# Nanobody design against a polymerase beta nucleotidyltransferase domain protein

The starting design was a 114-residue nanobody (VHH) that could not be placed reliably on its target, a polymerase beta nucleotidyltransferase domain-containing protein from the TACK group.

Target sequence: MSEERYRYYTMSEEERKKVLDRLREILAKHGVELAIVFGSFTYAEEFRDIDIAVYSKKMTFQDLLRLGVDLELELGLPVDVAPLDQLPPRFRLNVLLRGIVLLEKPGLYECLYMQTQDELMQAETSTKRQRLTDTLRV

Starting nanobody: QVQLVESGGGLVQAEGSLRLSCLVSGDTFSLTNMGWYRQAPGKQREFVARIVNPTTQIYADSVRGRFTISKDNSKKTLYLQMGSLQPEDTAVYYCRLDGVGFYWGQGTQVTVSS

Predicted structure:
Amino acid sequence: MSEERYRYYTMSEEERKKVLDRLREILAKHGVELAIVFGSFTYAEEFRDIDIAVYSKKMTFQDLLRLGVDLELELGLPVDVAPLDQLPPRFRLNVLLRGIVLLEKPGLYECLYMQTQDELMQAETSTKRQRLTDTLRV
Amino acid sequence: QVQLVESGGGLVQAEGSLRLSCLVSGDTFSLTNMGWYRQAPGKQREFVARIVNPTTQIYADSVRGRFTISKDNSKKTLYLQMGSLQPEDTAVYYCRLDGVGFYWGQGTQVTVSS
Repeated sequence: MSEERYRYYTMSEEERKKVLDRLREILAKHGVELAIVFGSFTYAEEFRDIDIAVYSKKMTFQDLLRLGVDLELELGLPVDVAPLDQLPPRFRLNVLLRGIVLLEKPGLYECLYMQTQDELMQAETSTKRQRLTDTLRV
Repeated sequence: QVQLVESGGGLVQAEGSLRLSCLVSGDTFSLTNMGWYRQAPGKQREFVARIVNPTTQIYADSVRGRFTISKDNSKKTLYLQMGSLQPEDTAVYYCRLDGVGFYWGQGTQVTVSS
């Protein structure tokens, strides 16, 4: 398979700040209401791409895919855009807690955080019932 | 050239209180989004509290109601007021600046004795 799809990038902190500033500018022009950068770009010496979770009431999944292409063209770096509210809840919680918030419509971060906690509580309850059922099938 | 210096840790009795401070030196656009994390021996670093723009405060369930995060932009300082401390709160506490994700402090030890 192509080595270009697994290319690793190295950037200084100053260069990454400039990328974050550019991302913020572009995302705001597209009407993104919450954007969080996560993954290796935020903490690793090397990264393969820039992972961004976004939320927008007006953008469809197809709009997010097109946004990812537009961002990559503007930056010259691979960008993966994911719908924040459609991520698995435990993964979404990690993004909310550890990611770099680029922009936020007031109140939206907390709303999604509380929704994520509710989803995790429901998933935990279902898992406990499944484990009890599996135990009884011995 | 951003530096984060935590202080205020120490040994405290259960049910006691401590106030952690995190002084930020250098220029950064991320002062409005900051948080506290902690790492107990043999465990992964975990989220404690976060301030998100403009003044939204988010807490881990284990500390909600006992801990209060705040910041003073004029002093470039993030605070964590910890009350009703329990032995399970024993950890190295780190502050984090939300910008390019390389801005962690060195940590301050909090030890809660029974």

All structures and binding outcomes here were computed, not measured. Each round mutated the best design so far, called the parent. Numbering is sequential along each chain and follows no antibody scheme.

## Round 1

Phe29Ile in CDR1, with Arg50Tyr and Val52Thr in CDR2, was predicted to be affinity-reducing. Neither parent nor variant had a dependable position on the target, so no contacts explained the drop. The starting design remained the parent.

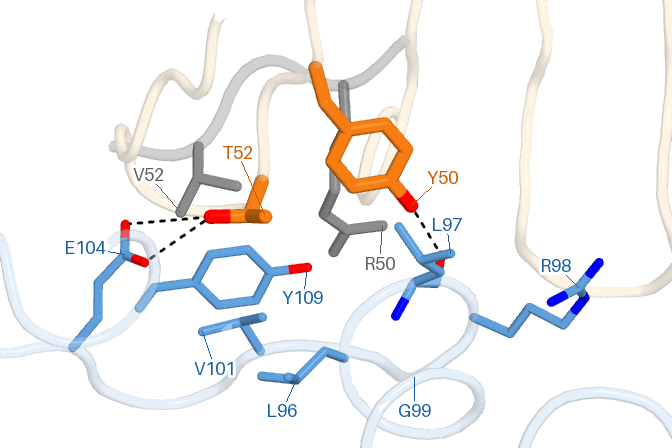
Arg50Tyr and Val52Thr, with old side chains in gray and new ones in orange, near target Leu97, Val101 and Tyr109 in blue. Only one of the repeated predictions is pictured each time, with dashes for its possible hydrogen bonds; a bond that most other predictions lack is treated as absent in the text.

## Round 2

According to the structural model, Thr56Tyr in CDR2 and Phe102His in CDR3 decreased binding. Placement stayed uncertain, leaving the cause unknown, and both mutations were dropped.

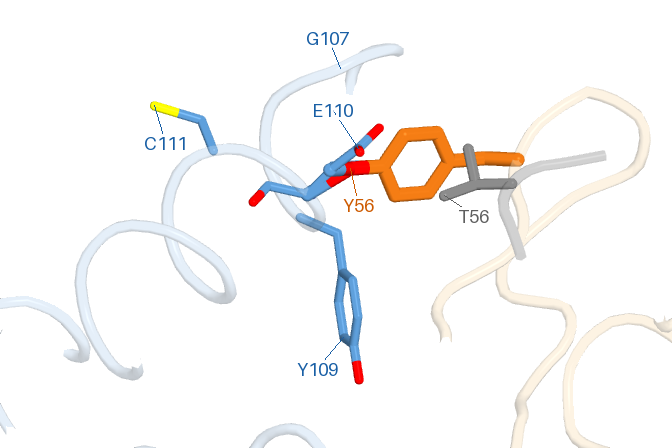
Thr56Tyr with target Gly107, Tyr109, Glu110 and Cys111.

## Round 3

With Arg50Tyr and Thr56Tyr together in CDR2, the binder was expected to underperform the parent. The added aromatic rings produced no well-defined complex to interpret, and the parent was retained.

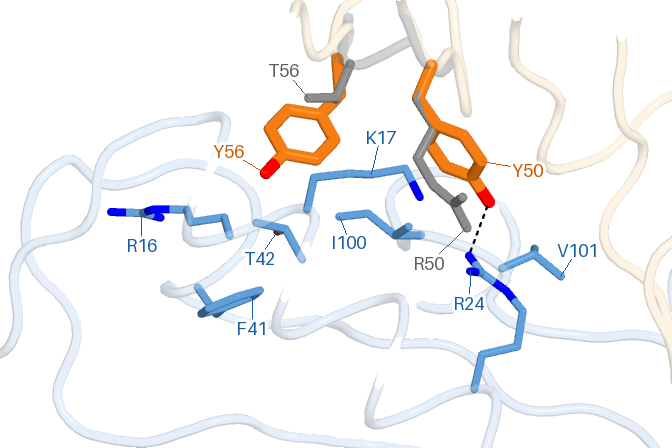
Arg50Tyr and Thr56Tyr with target Arg16, Lys17, Phe41 and Ile100, the old binder overlaid on the new pose.

## Round 4

The variant with Asn33Tyr, Ile58Thr and Gly101Tyr, one mutation in each CDR, was a worse predicted binder than the parent. It too lacked a trustworthy interface, and the starting design stayed.

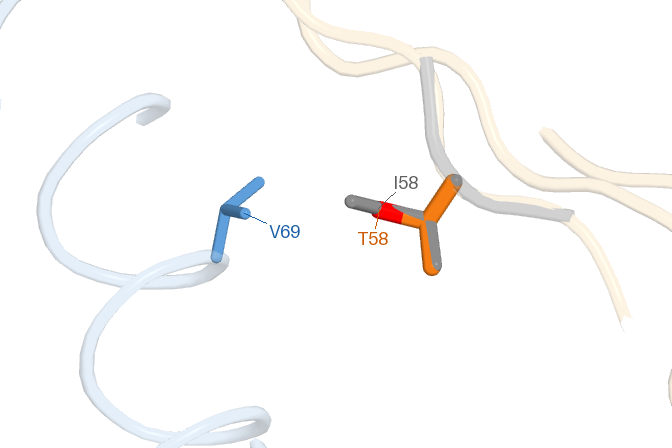
Ile58Thr with target Val69, the old binder overlaid on the new pose.

## Round 5

Phe29Thr in CDR1, with Arg96Ala and Tyr103Lys in CDR3, was predicted to be affinity-enhancing, and all three were carried forward.

The nanobody now had a defined position. Its Lys103 formed a salt bridge with Glu13 on a target helix, Thr29 grazed target Lys17, and Ala96 made no consistent contact. The charge pair may have helped, as may removing a long, positive arginine near a site containing target Arg98, but the contributions could not be separated.

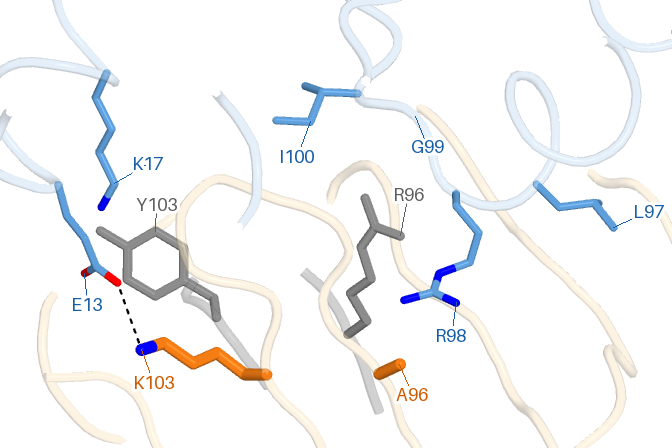
Tyr103Lys and Arg96Ala with target Glu13, Lys17 and Arg98.

## Round 6

In the model, the CDR3 mutations Gly99Tyr and Phe102Ala increased binding, and this variant became the parent.

Binder Gly99 had only brushed target Thr42 and Ile100, whereas Tyr99 lay against Lys17, Leu20 and Ile100. An aromatic ring suits such a patch of aliphatic side chains, including the hydrocarbon stem of a lysine. Binder Phe102 had rested on target Arg98, which Ala102 hardly reached. Binder Asp98 and Trp104 now packed against that arginine, with Asp98 also forming a salt bridge. Removing the phenyl ring plausibly made room for them, though neither mutation was tested alone.

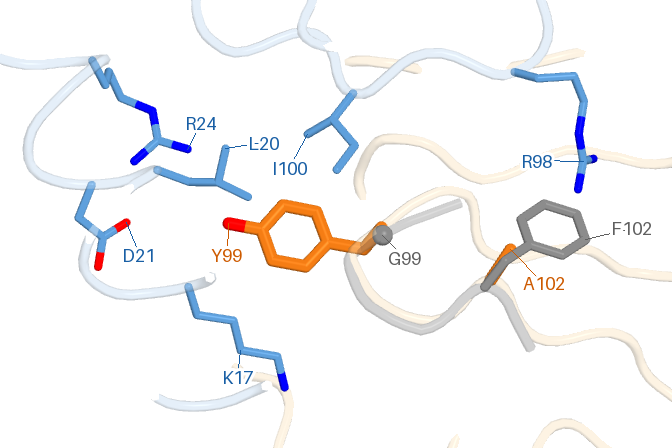
Gly99Tyr and Phe102Ala with target Lys17, Leu20, Arg98 and Ile100.

## Round 7

With Ile58Val in CDR2 and Lys103Tyr in CDR3, the binder was expected to fall far short of the parent, which was kept.

Binder Ile58 had spanned Tyr109, Glu110 and Tyr113 on a target helix. Valine, one carbon shorter, lost Glu110. Binder Tyr103 gave up the salt bridge and only skimmed target Glu13. Elsewhere, binder Asn33 stopped packing against target Val101, while binder Asp27 moved clear of the like-charged target Glu14. Either mutation, or their combination, could have caused the loss.

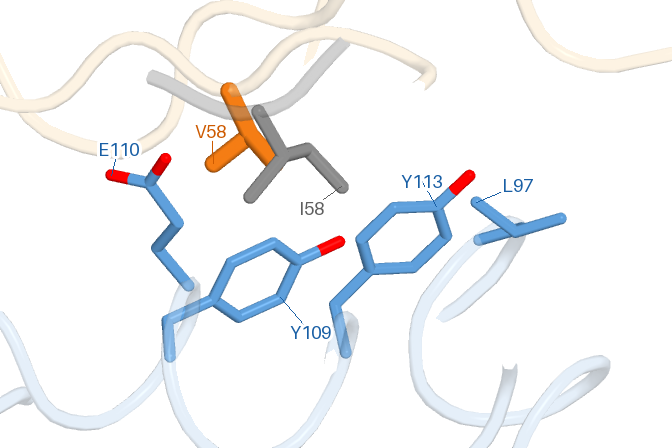
Ile58Val with target Leu97, Tyr109, Glu110 and Tyr113.

## Round 8

The variant with Thr29Ser and Met34Ala in CDR1 and Gly101Arg in CDR3 was a much worse predicted binder than the parent and was discarded.

Binder Gly101 had made a backbone-to-backbone hydrogen bond with target Thr42. Arg101 instead leaned on Thr42 and Tyr43 and brought its positive charge near target Arg16. Packing was lost between binder Thr56, Ile58 and Asp98 and target Tyr109, Glu110 and Arg98, respectively, although Asp98 gained target Ile100. Neither CDR1 position steadily contacted the target before or after, so any effect there was probably indirect.

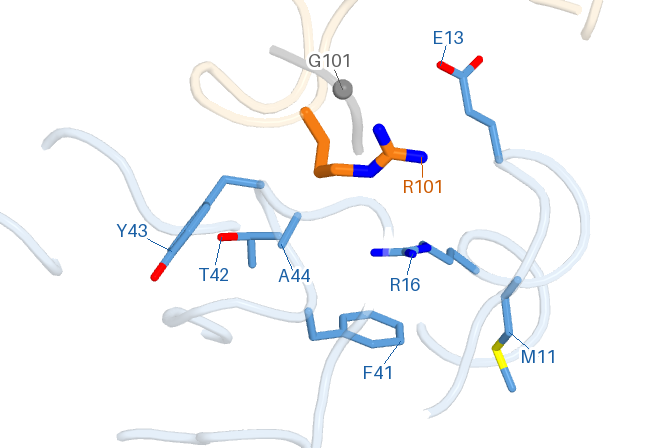
Gly101Arg with target Arg16, Thr42 and Tyr43.

## Round 9

Val52Ile, Ile58Val and Lys103Tyr were together predicted to be strongly affinity-reducing, and none was kept.

Binder Val52 had contacted target Val101 and Tyr109, but the larger isoleucine retained only Tyr109. As in round 7, the packing with target Glu110 and the salt bridge to Glu13 disappeared. Binder Tyr99 also left target Ile100. An extra carbon at position 52 evidently did not rescue the other two mutations.

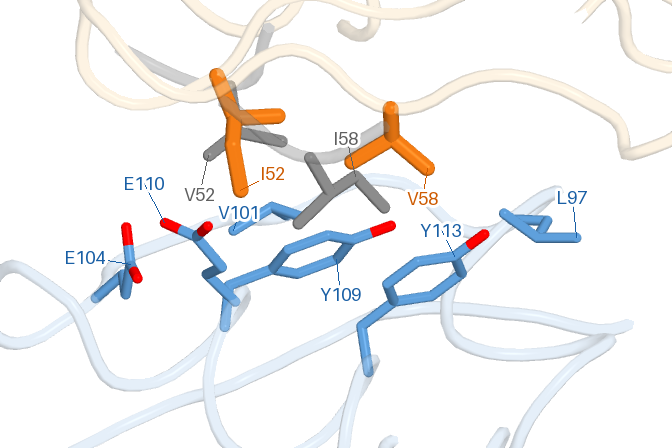
Ile58Val and Val52Ile with target Val101, Tyr109, Glu110 and Tyr113.

## Round 10

According to the model, Arg50Gln in CDR2 and Val100Leu in CDR3 sharply decreased binding, so the parent stood.

The variant could no longer be placed reliably. In the parent, Arg50 hydrogen-bonded to the backbone of target Leu96, Leu97 and Gly99, and to Tyr109, while Val100 sat against target Glu13 and Arg16. Glutamine is shorter than arginine and has fewer donors, so it probably could not sustain that network. The bulkier leucine may also have contributed.

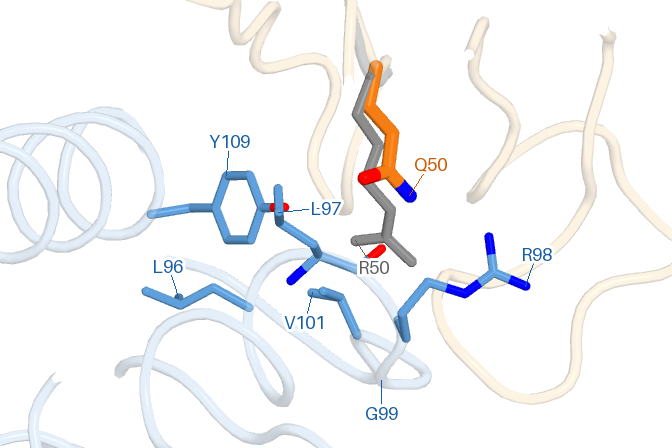
Arg50Gln with target Leu96, Leu97, Gly99 and Tyr109, the variant overlaid on the parent's pose.

## Round 11

Carrying Val52Gly and Asn53Lys in CDR2 and Tyr99Leu in CDR3, the binder was expected to trail the parent by a wide margin and was set aside.

Its position on the target was unresolved. Glycine removed the side chain that had met target Val101 and Tyr109, lysine replaced a hydrogen-bond partner of target Glu104, and leucine replaced the ring lying on target Lys17, Leu20 and Ile100. Any attraction between the new lysine and Glu104 was apparently too little to compensate.

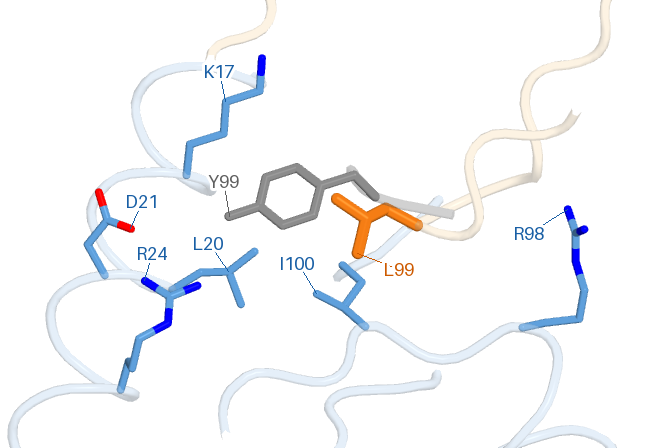
Tyr99Leu with target Lys17, Leu20 and Ile100, the variant overlaid on the parent's pose.

## Round 12

The Thr29Ser and Gly101Arg variant was a far poorer predicted binder than the parent, which stayed.

Binder Arg101 again exchanged the backbone hydrogen bond for packing against target Thr42 and Tyr43, and Ser29 just reached target Lys17. Binder Asp98 lost both its packing and its salt bridge with target Arg98, and Asn33 lost target Ile100. The large drop seen in round 8 thus recurred without Met34Ala, possibly because CDR3 sat less well in this combination.

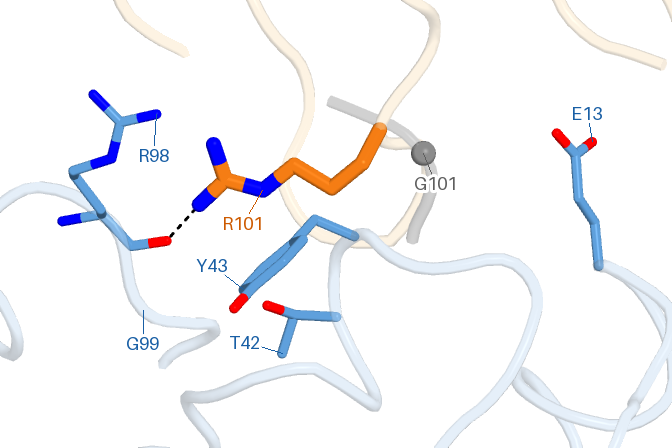
Gly101Arg with target Thr42, Tyr43 and Arg98.

## Round 13

Ile58Val with Gly101Arg was computed to be strongly affinity-reducing and was not adopted. The pair altered both the residue lying on the target's Tyr109 helix and the one bonded to target Thr42. No dependable complex emerged to show which change mattered more.

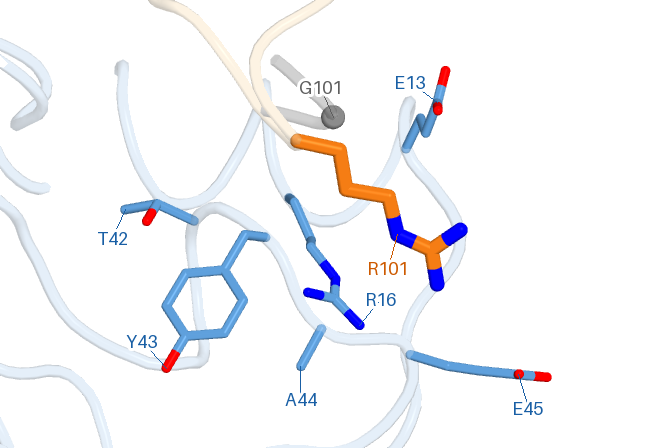
Gly101Arg with target Glu13, Arg16, Thr42 and Glu45.

## Round 14

In the model, Asn33Glu in CDR1 and Ile58Val greatly decreased binding, leaving the parent unchanged.

Binder Asn33 had nestled against Ile100 and Val101 on a target strand and hydrogen-bonded to the Val101 backbone. A longer, charged side chain would plausibly fit that largely nonpolar spot poorly. However, the variant's placement was uncertain, and Ile58Val could also have been responsible.

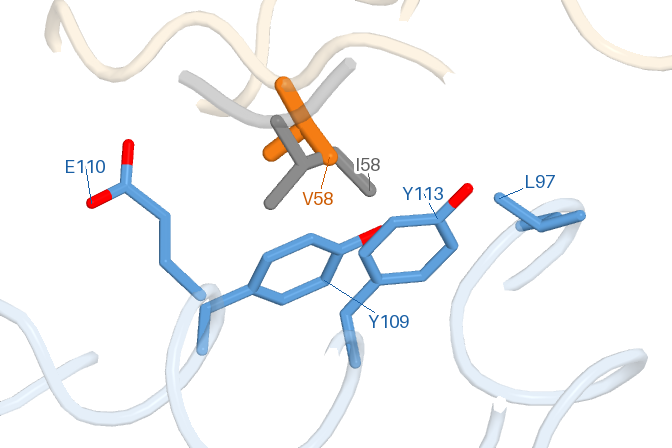
Ile58Val with target Tyr109, Glu110 and Tyr113.

## Round 15

With Asn33Lys, Ile58Leu and Val100Thr included, the binder was expected to do far worse than the parent, and all three were rejected.

There was again no reliable interface to inspect. Possible causes were the charge introduced beside target Ile100 and Val101, the altered branching against the target's Tyr109 helix, and a hydroxyl replacing a methyl group where binder Val100 had met target Glu13 and Arg16.

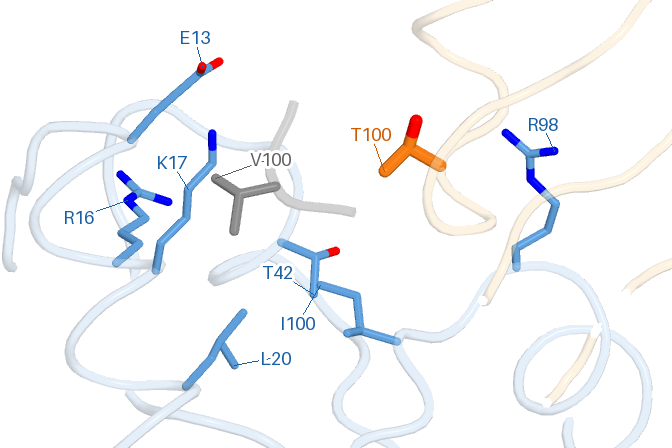
Val100Thr with target Glu13, Arg16, Lys17 and Leu20, the variant overlaid on the parent's pose.

## Round 16

The variant with Gly101Arg and Lys103Tyr, both in CDR3, was a better predicted binder than the parent and replaced it.

Binder Tyr103 hydrogen-bonded to target Glu13 in place of the salt bridge. Arg101 lay near the like-charged target Arg16, but the backbone hydrogen bond with target Thr42 passed to binder Ala102. Binder Val100 gained packing with target Lys17 and Leu20, while Tyr99 gave up Leu20 and Ile100. Binder Asp27 also moved away from target Glu14.

Each mutation had previously appeared only in losing combinations. Together they seem to have let CDR3 settle differently, preserving the backbone pairing and seating Val100 more fully on the target helix.

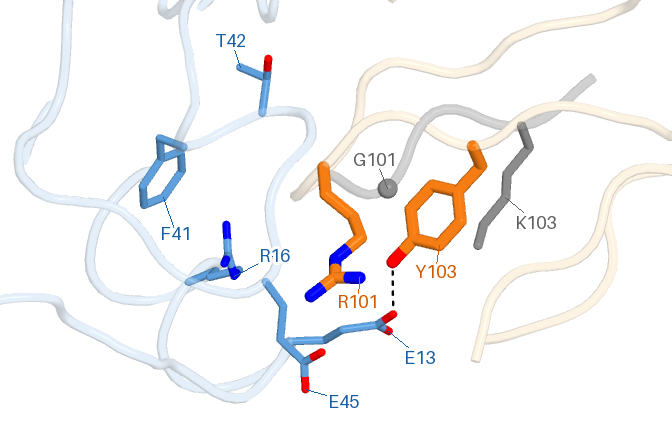
Gly101Arg and Lys103Tyr with target Glu13, Arg16 and Thr42.

## The final design and what the target favors

The round 16 variant was the best overall, with a confidently modelled interface and far better predicted binding than the start. It carried Phe29Thr, Arg96Ala, Gly99Tyr, Gly101Arg and Phe102Ala, while position 103 had returned to its original tyrosine.

Final nanobody: QVQLVESGGGLVQAEGSLRLSCLVSGDTTSLTNMGWYRQAPGKQREFVARIVNPTTQIYADSVRGRFTISKDNSKKTLYLQMGSLQPEDTAVYYCALDYVRAYWGQGTQVTVSS

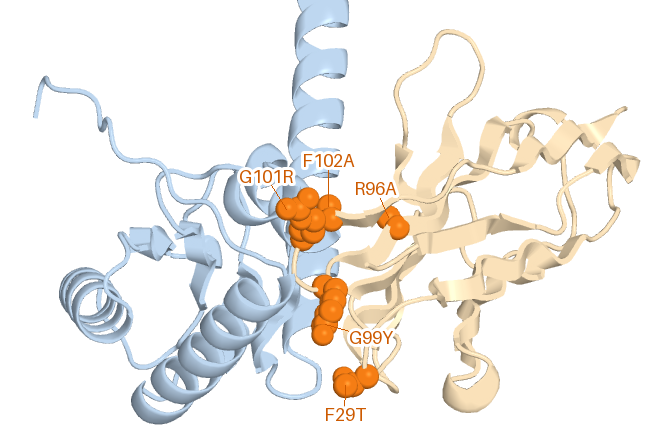
The whole final complex, with the target in pale blue, the binder in pale orange and side chains that differ from the start as orange spheres.

The predictions favored keeping the binder's original contact residues in CDR1 and CDR2: a neutral amide at Asn33 against the target strand, the long hydrogen-bond donor Arg50 at the backbone of target Leu97 and Gly99, and Asn53 at target Glu104. The branched side chains of Val52, Thr56 and Ile58 surrounded target Tyr109. Framework aromatics Tyr37, Phe47 and Trp104, never varied, covered target Leu97, Arg98 and Tyr113.

In CDR3, they favored acidic Asp98 paired with target Arg98, aromatic Tyr99 and nonpolar Val100 on the helix bearing target Lys17, a small residue at 102, a backbone hydrogen bond to target Thr42, and a polar partner for target Glu13 at 103.

The predictions argued against charge at binder position 33 and against replacing Arg50, Val52 or Ile58, even conservatively, although these changes were only tested alongside others. They also argued against introducing Arg101 or Tyr103 separately into the round 6 loop, where the two improved predicted binding only as a pair.